The starting nanobody meets its target, a rhodanese protein from Methylococcales, with both its CDR loops and its framework.

Target sequence: MIDVKEDFVLIDAHPTEEYNLAYIDGARHFGFQSNHLGNWEKDVAMPNNPTKEDYRAVLGSDKNKKIVIYCGLTKCGRSHNAASWAKKLGYTNLYRMPGGISAWIDAGYSYKTNLNK

Starting nanobody: EVQLQASGGGFVQPGGSLRLSCAASGSLGGVLFIGWFRQAPGKEREFVSAIIVGRNPESYYADSVKGRFTISRDNSKNTVYLQMNSLRAEDTATYYCAPLYNDYSSDDYDYWGQGTQVTVSS

Backbone model:
Amino acid sequence: MIDVKEDFVLIDAHPTEEYNLAYIDGARHFGFQSNHLGNWEKDVAMPNNPTKEDYRAVLGSDKNKKIVIYCGLTKCGRSHNAASWAKKLGYTNLYRMPGGISAWIDAGYSYKTNLNK
Amino acid sequence: EVQLQASGGGFVQPGGSLRLSCAASGSLGGVLFIGWFRQAPGKEREFVSAIIVGRNPESYYADSVKGRFTISRDNSKNTVYLQMNSLRAEDTATYYCAPLYNDYSSDDYDYWGQGTQVTVSS
């Protein structure tokens, strides 16, 4: 993702297994469960028990920067959960990507994988 | 809503082969990948292989199975296969297939069905 760090931050909200299969180039990864329970430990879908500060590091220090969050679909609960926690952490300029990565791939745009073919 | 059923497991000696089947019923709309996972007793479920649902199917593998396992899809039968060659004792597990899609959490293995047992032993 060329020169997008000043334009917006892109967050992939999938669990690690799904993120590794397919993600949008330049996306930062922080996975969330589909149901927003309001409990950090239950809402996060990441290994090694990351903290809210780990999520702040992914979101970035500028709480007014545009942040776009996606998962698989427009109604994906994971991106809602990610946005809800980002709002609790003081981030004010949050958007969800319509149709998620499924729409991205269906439109013929390229994606990245951390797995070998 | 898609329903996936894994089958084809069995008992095999080290170095042997098995072919697992994942039969899909219902709609595949909104499903990005169909994937194989496995879980041995006392261990966490791990990713094995996945294939993209769509026009240009691409296949992916965990490092531990690459070169030995091959995932494929038969669109006429709405079925995904996992060909497992050069099997080892550490491949012993219950194998599950699942839609890899945004609505599944780390706690949602209940949607995975019963799976199919693969046992590799002398």

Numbering is sequential along each chain, not by an antibody scheme. The binder's Phe33, Ala50, Tyr60 and Leu100 gather around the target's helical Leu21, while its framework lies along the target's tail, from Thr113 to Lys117.

Structures and the effects of each swap are all inferred by computation, not measured. Each variant is built on the reference, the best design so far, and its swaps are kept only if it does better. Swapped positions always belong to the binder.

## Variant 1: position 58

With p.Glu58Tyr in CDR2, the modelled interface deteriorates. Glutamate forms a salt bridge with the target's Lys117 and a hydrogen bond to its Tyr111. The variant cannot be placed reliably, perhaps because neutral tyrosine cannot replace the charge pair.

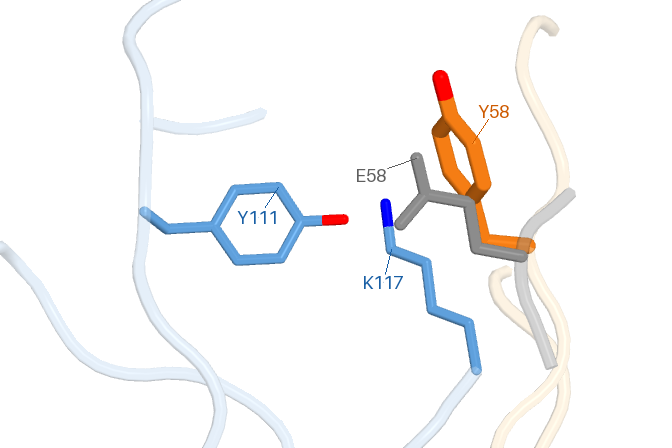
The p.Glu58Tyr site with target Tyr111 and Lys117, showing the old side chain in gray, the new one in orange and the target's residues in blue. Here and below, any dashes link polar atoms that lie close in one sampled model; a bond that most other predictions lack is treated as absent in the text.

## Variant 2: positions 30, 101 and 103

Combining p.Gly30Ile in CDR1 with p.Tyr101Arg and p.Asp103Tyr in CDR3 is expected to reduce affinity. In the reference, Gly30 grazes target Leu73, Tyr101 makes a backbone hydrogen bond to target Glu18, and Asp103 has no stable partner. The new binding mode is uncertain, and no swap can be singled out.

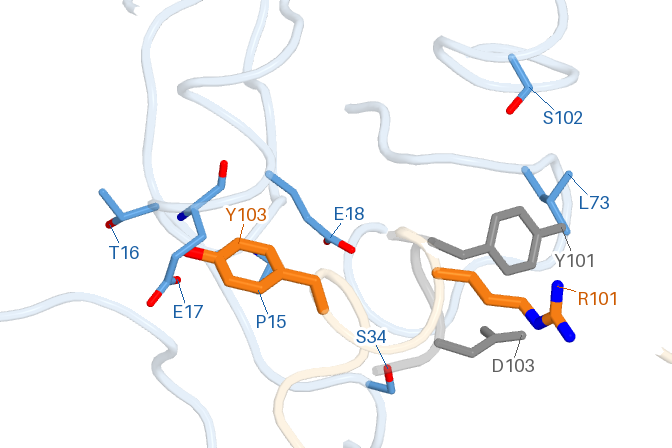
The p.Tyr101Arg and p.Asp103Tyr swaps, overlaid on the reference pose, with target Glu18, Ser34 and Leu73.

## Variant 3: positions 32, 33 and 100

The variant carrying p.Leu32Lys, p.Phe33Tyr and p.Leu100Asn underperforms in silico. The original side chains cover a nonpolar patch formed by the target's Leu21, Ala22 and Ile105. All the replacements are more polar, which may explain why no dependable complex emerges.

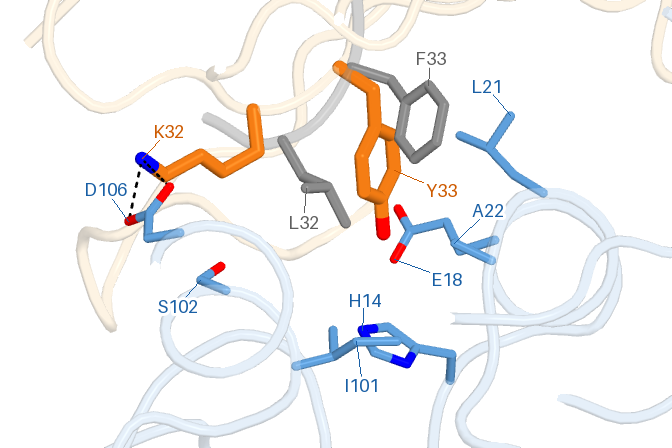
The p.Leu32Lys and p.Phe33Tyr swaps with target Leu21, Ala22 and Asp106.

## Variant 4: positions 58, 103 and 104

When p.Glu58Tyr is joined by p.Asp103His and p.Tyr104Glu, the modelled interface deteriorates. Neither CDR3 position has a lasting contact in the reference, and the variant's placement is unresolved. These additions evidently do not rescue the swap that removes the salt bridge to target Lys117.

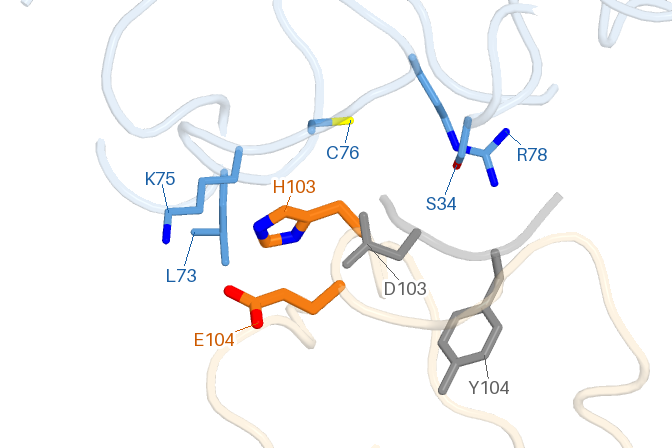
The p.Asp103His and p.Tyr104Glu swaps with target Leu73, Lys75 and Arg78.

## Variant 5: positions 101, 103 and 105

Together, p.Tyr101Ser, p.Asp103Tyr and p.Ser105Asp underperform in silico. Beforehand, Tyr101 bonds to target Glu18 through its backbone and Ser105 only brushes target Ser34. With no trustworthy model of the new complex, the cause remains open.

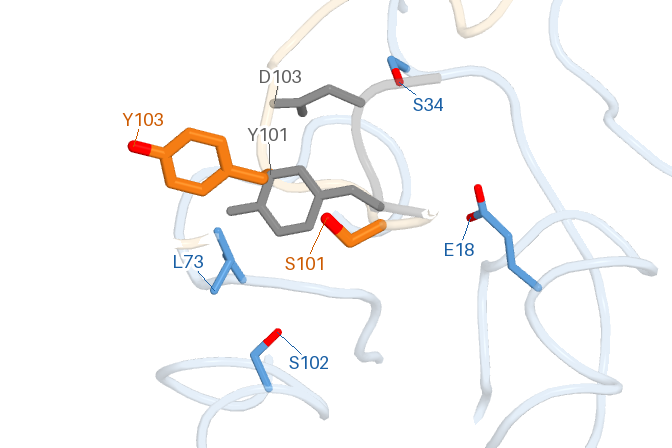
The p.Tyr101Ser and p.Asp103Tyr swaps with target Glu18, Ser34 and Leu73.

## Variant 6: position 32

The CDR1 swap p.Leu32Tyr is expected to enhance affinity and enters the reference. Leucine rests against target Ile105, whereas tyrosine lies against target Ser102 and Asp106, where a hydroxyl-bearing ring plausibly suits the more polar surface. Elsewhere, binder Asp103 gains a hydrogen bond to the backbone of target Gly77, while binder Glu58 loses its bond to target Tyr111.

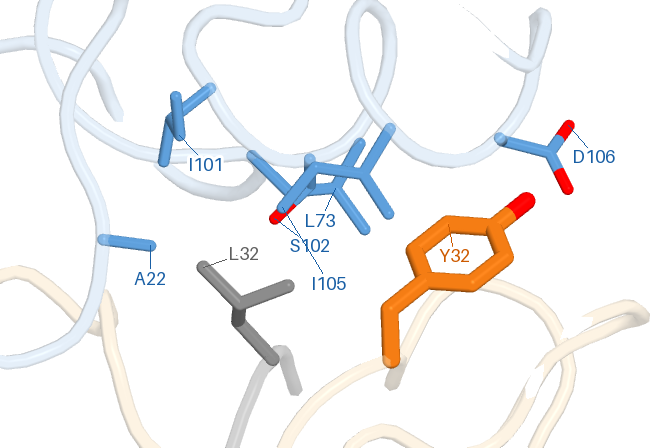
The p.Leu32Tyr site with target Ser102, Ile105 and Asp106.

## Variant 7: position 101

After p.Tyr101Thr, the modelled interface deteriorates sharply. In the current reference, the tyrosine nestles among the target's His14, Glu18, Leu21 and Ile101 and hydrogen-bonds to the backbone of its Glu18 and Ala22. Threonine is probably too short to fill this pocket, and the variant finds no convincing position.

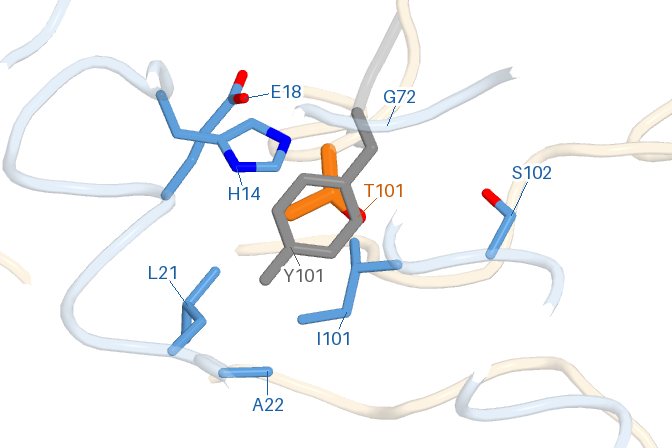
The p.Tyr101Thr site with target His14, Glu18, Leu21 and Ile101.

## Variant 8: positions 55 and 100

Pairing p.Arg55Ile in CDR2 with p.Leu100Arg in CDR3 is expected to reduce affinity greatly. Isoleucine cannot reproduce Arg55's side-chain hydrogen bonding, here directed at the backbone of target Asp106, and arginine brings charge where Leu100 meets target Leu21. Either could account for the poorly defined complex.

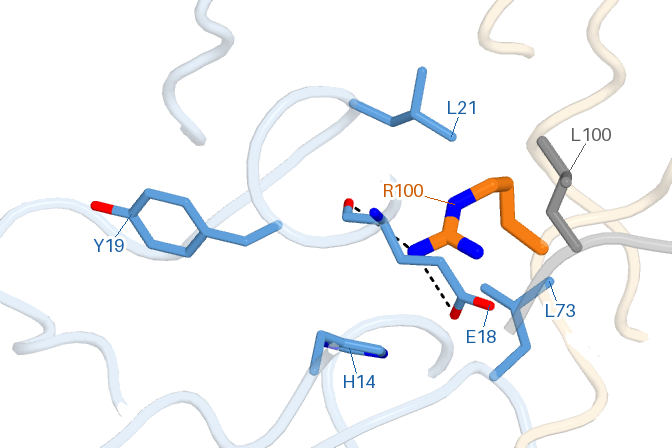
The p.Leu100Arg site with target Glu18 and Leu21.

## Variant 9: position 101

The p.Tyr101His variant outperforms the reference in silico and replaces it. Histidine keeps the pocket contacts and the bonds to target Glu18, trading the hydrogen bond to target Ala22 for packing against it. Binder Val31 also gains contact with target Ile105 and Asp106. A compact, polar ring seems to fit this partly polar pocket well.

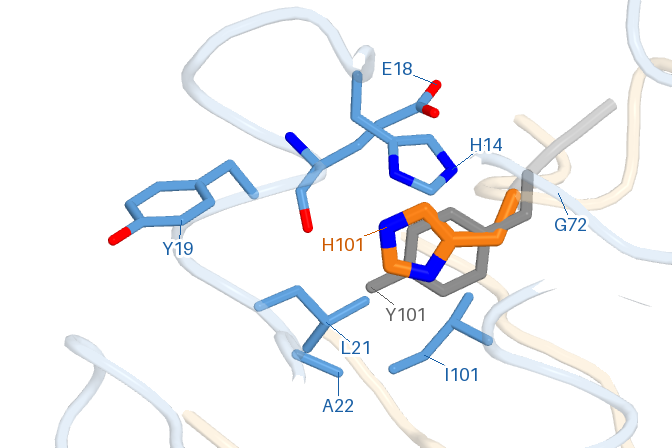
The p.Tyr101His site with target His14, Glu18, Leu21 and Ala22.

## Variant 10: positions 52 and 59

With p.Ile52Val and p.Ser59Pro, the modelled interface deteriorates markedly. Ile52 in CDR2 presses against target Leu21 and Tyr111, but the shorter valine merely skims Tyr111. Position 59 stays marginal to the interface, though proline could strain the backbone, so the lost packing may be only part of the explanation.

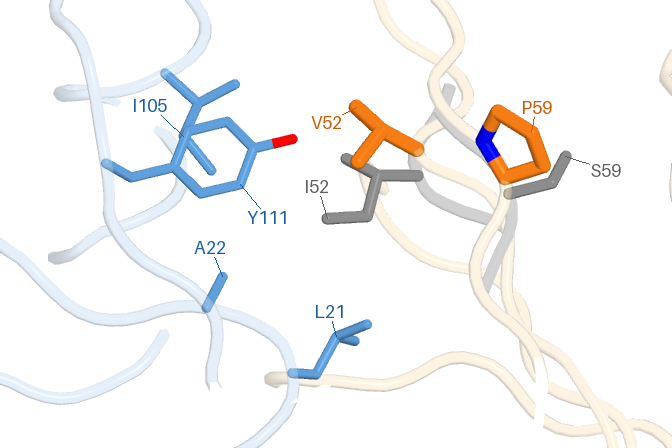
The p.Ile52Val and p.Ser59Pro swaps with target Leu21 and Tyr111.

## Variant 11: position 33

In CDR1, p.Phe33Leu underperforms by a wide margin in silico. Phenylalanine spans the target's Leu21, Ser102 and Ile105, while leucine reaches only Leu21. Binder Ile52 picks up target Ile105, but the backbone hydrogen bond between binder Tyr61 and target Asn116 disappears. The broad ring may help seat the whole nanobody.

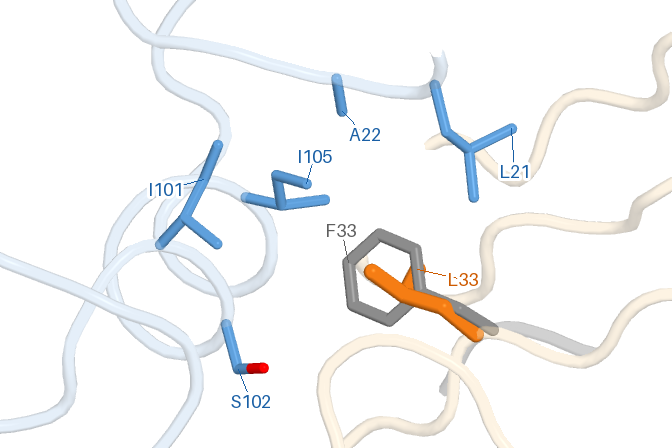
The p.Phe33Leu site with target Leu21, Ser102 and Ile105.

## Variant 12: positions 33 and 109

The combination of p.Phe33Trp and p.Tyr109Lys is expected to reduce affinity. Tryptophan covers target Leu21, Ala22 and Ile105, but binder Ile52 and His101 both lose target Leu21, and Ile52 also loses target Tyr111. The larger ring may crowd its neighbours. Binder position 109 makes no persistent contact either way, although an indirect effect remains possible.

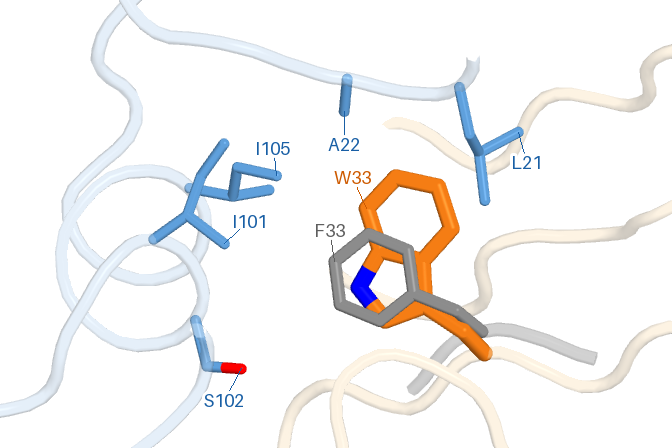
The p.Phe33Trp site with target Leu21, Ala22 and Ile105.

## Variant 13: position 100

On its own, p.Leu100Arg makes the modelled interface deteriorate severely. Leucine sits against target Glu18 and Leu21, and arginine leaves the docking ambiguous. Despite the nearby glutamate, a long, charged side chain appears ill suited to this site.

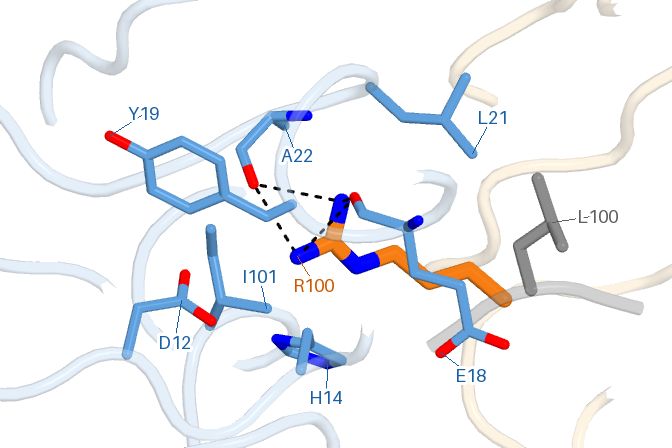
The p.Leu100Arg site with target His14, Glu18 and Leu21.

## Variant 14: positions 101 and 106

With p.His101Tyr and p.Ser106Tyr, the modelled interface improves, and both swaps are kept. Tyr101 regains its bond to the backbone of target Ala22, and Tyr106 lies against target Pro15 and Glu18, where serine had no firm contact. Binder Asp103 and Tyr104 add hydrogen bonds to target Ser34 and Arg78, respectively, although binder Phe33 and Leu100 lose target Leu21. Since histidine earlier did better at 101, Tyr106 is the likelier contributor, but it is not tested alone.

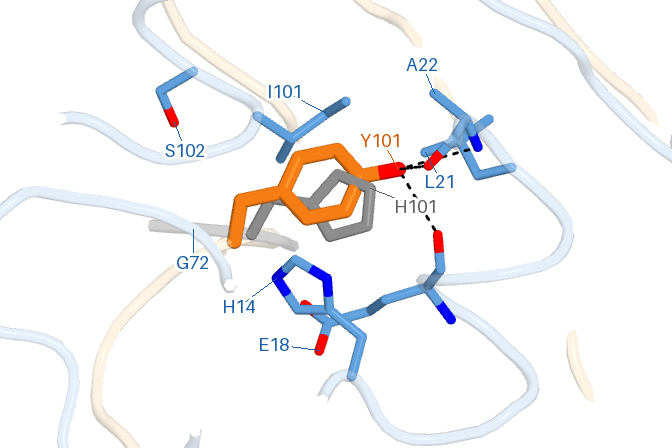
The p.His101Tyr site with target His14, Glu18, Leu21 and Ala22.

## Variant 15: position 105

The CDR3 swap p.Ser105Asp is expected to reduce affinity substantially. Serine hydrogen-bonds to target Gln33, whereas aspartate bonds to target Ser34 and Asn35, and binder Ile52 slips off target Tyr111. These changes do not readily explain so large a drop, and they show that new hydrogen bonds need not help.

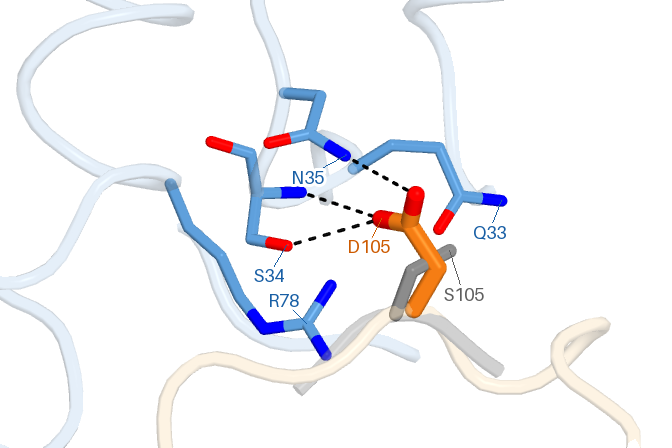
The p.Ser105Asp site with target Gln33, Ser34 and Asn35.

## Variant 16: positions 54, 101 and 105

Introduced together, p.Gly54Arg, p.Tyr101His and p.Ser105Asp outperform the reference in silico, and all are retained. The nanobody shifts on the target. Where glycine offered no stable contact, Arg54 in CDR2 lies against target Ile105 and forms a salt bridge with target Asp106, to which binder Tyr32 now hydrogen-bonds. His101 bonds to target His14, while Asp105 has no regular partner, which may be why it is tolerated here. Credit belongs to the combination.

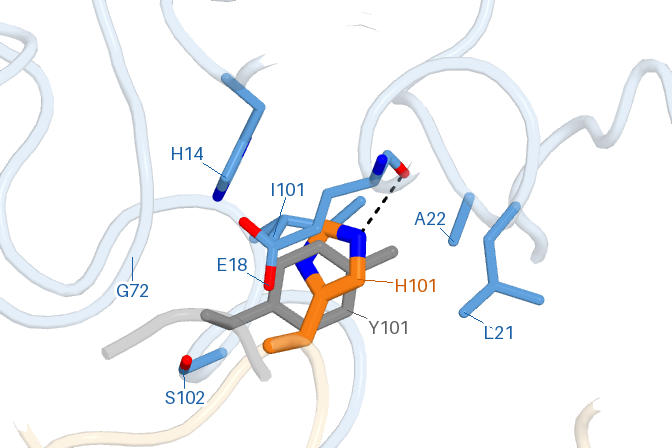
The p.Tyr101His site with target His14 and Glu18.

## Variant 17: position 100

Carrying p.Leu100Met, the nanobody underperforms in silico. Leucine touches target Leu21, and the longer methionine also reaches target Glu17 and Glu18. However, the binder moves, and its Tyr32 loses target Ser102, Ile105 and the hydrogen bond to Asp106. New contacts from binder Val31 and Phe33 apparently do not compensate.

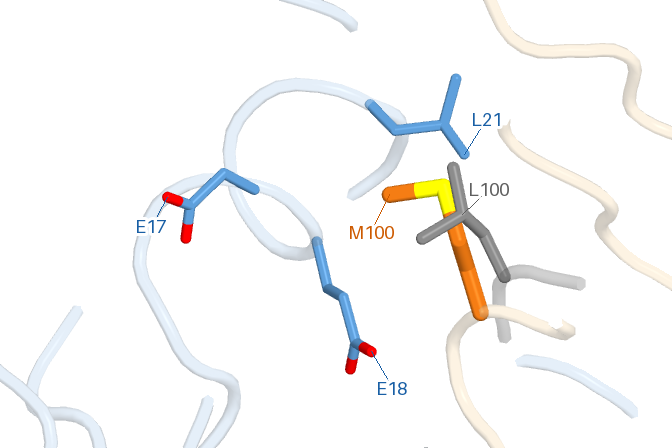
The p.Leu100Met site with target Glu17, Glu18 and Leu21.

## What the predictions favor

The best design is variant 16, which carries p.Leu32Tyr, p.Gly54Arg, p.Tyr101His, p.Ser105Asp and p.Ser106Tyr. It far outperforms the starting nanobody in silico, and its interface is predicted with confidence.

Final nanobody: EVQLQASGGGFVQPGGSLRLSCAASGSLGGVYFIGWFRQAPGKEREFVSAIIVRRNPESYYADSVKGRFTISRDNSKNTVYLQMNSLRAEDTATYYCAPLHNDYDYDDYDYWGQGTQVTVSS

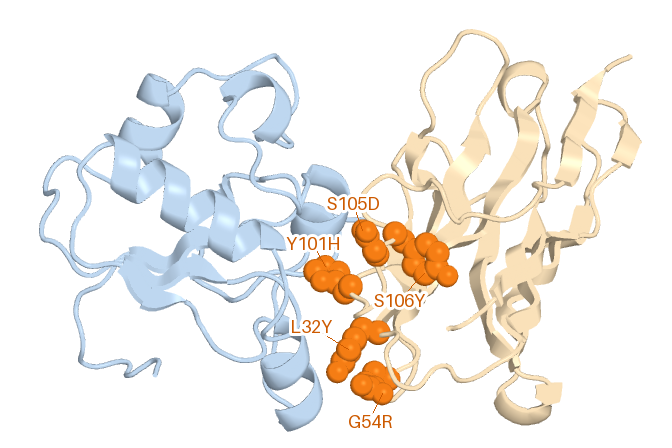
The final complex, with the target in pale blue, the binder in pale orange and the side chains that differ from the start as orange spheres.

The predictions favor close nonpolar cover of the target's Leu21, Ile105 and Tyr111, supplied by binder Phe33, Ile52, Tyr60 and Leu100. The pocket by target His14 and Glu18 suits a ring that can hydrogen-bond, with histidine ahead of tyrosine at binder position 101 in the direct comparison.

Around this core, the models favor complementary polar groups. Binder Tyr32 and Arg54 engage target Asp106, binder Glu58 pairs with target Lys117, and binder Asp107 pairs with target Arg78. Framework Tyr61, Asp63 and Lys66 hold the target's tail, though they are never varied.

The changes to avoid, on these predictions, are a smaller residue at binder position 33, threonine at 101, arginine or methionine at 100, and tyrosine in place of Glu58. Tryptophan at 33 and valine at 52 are also suspect, although each appears only alongside another swap, and aspartate at 105 is tolerated only in combination.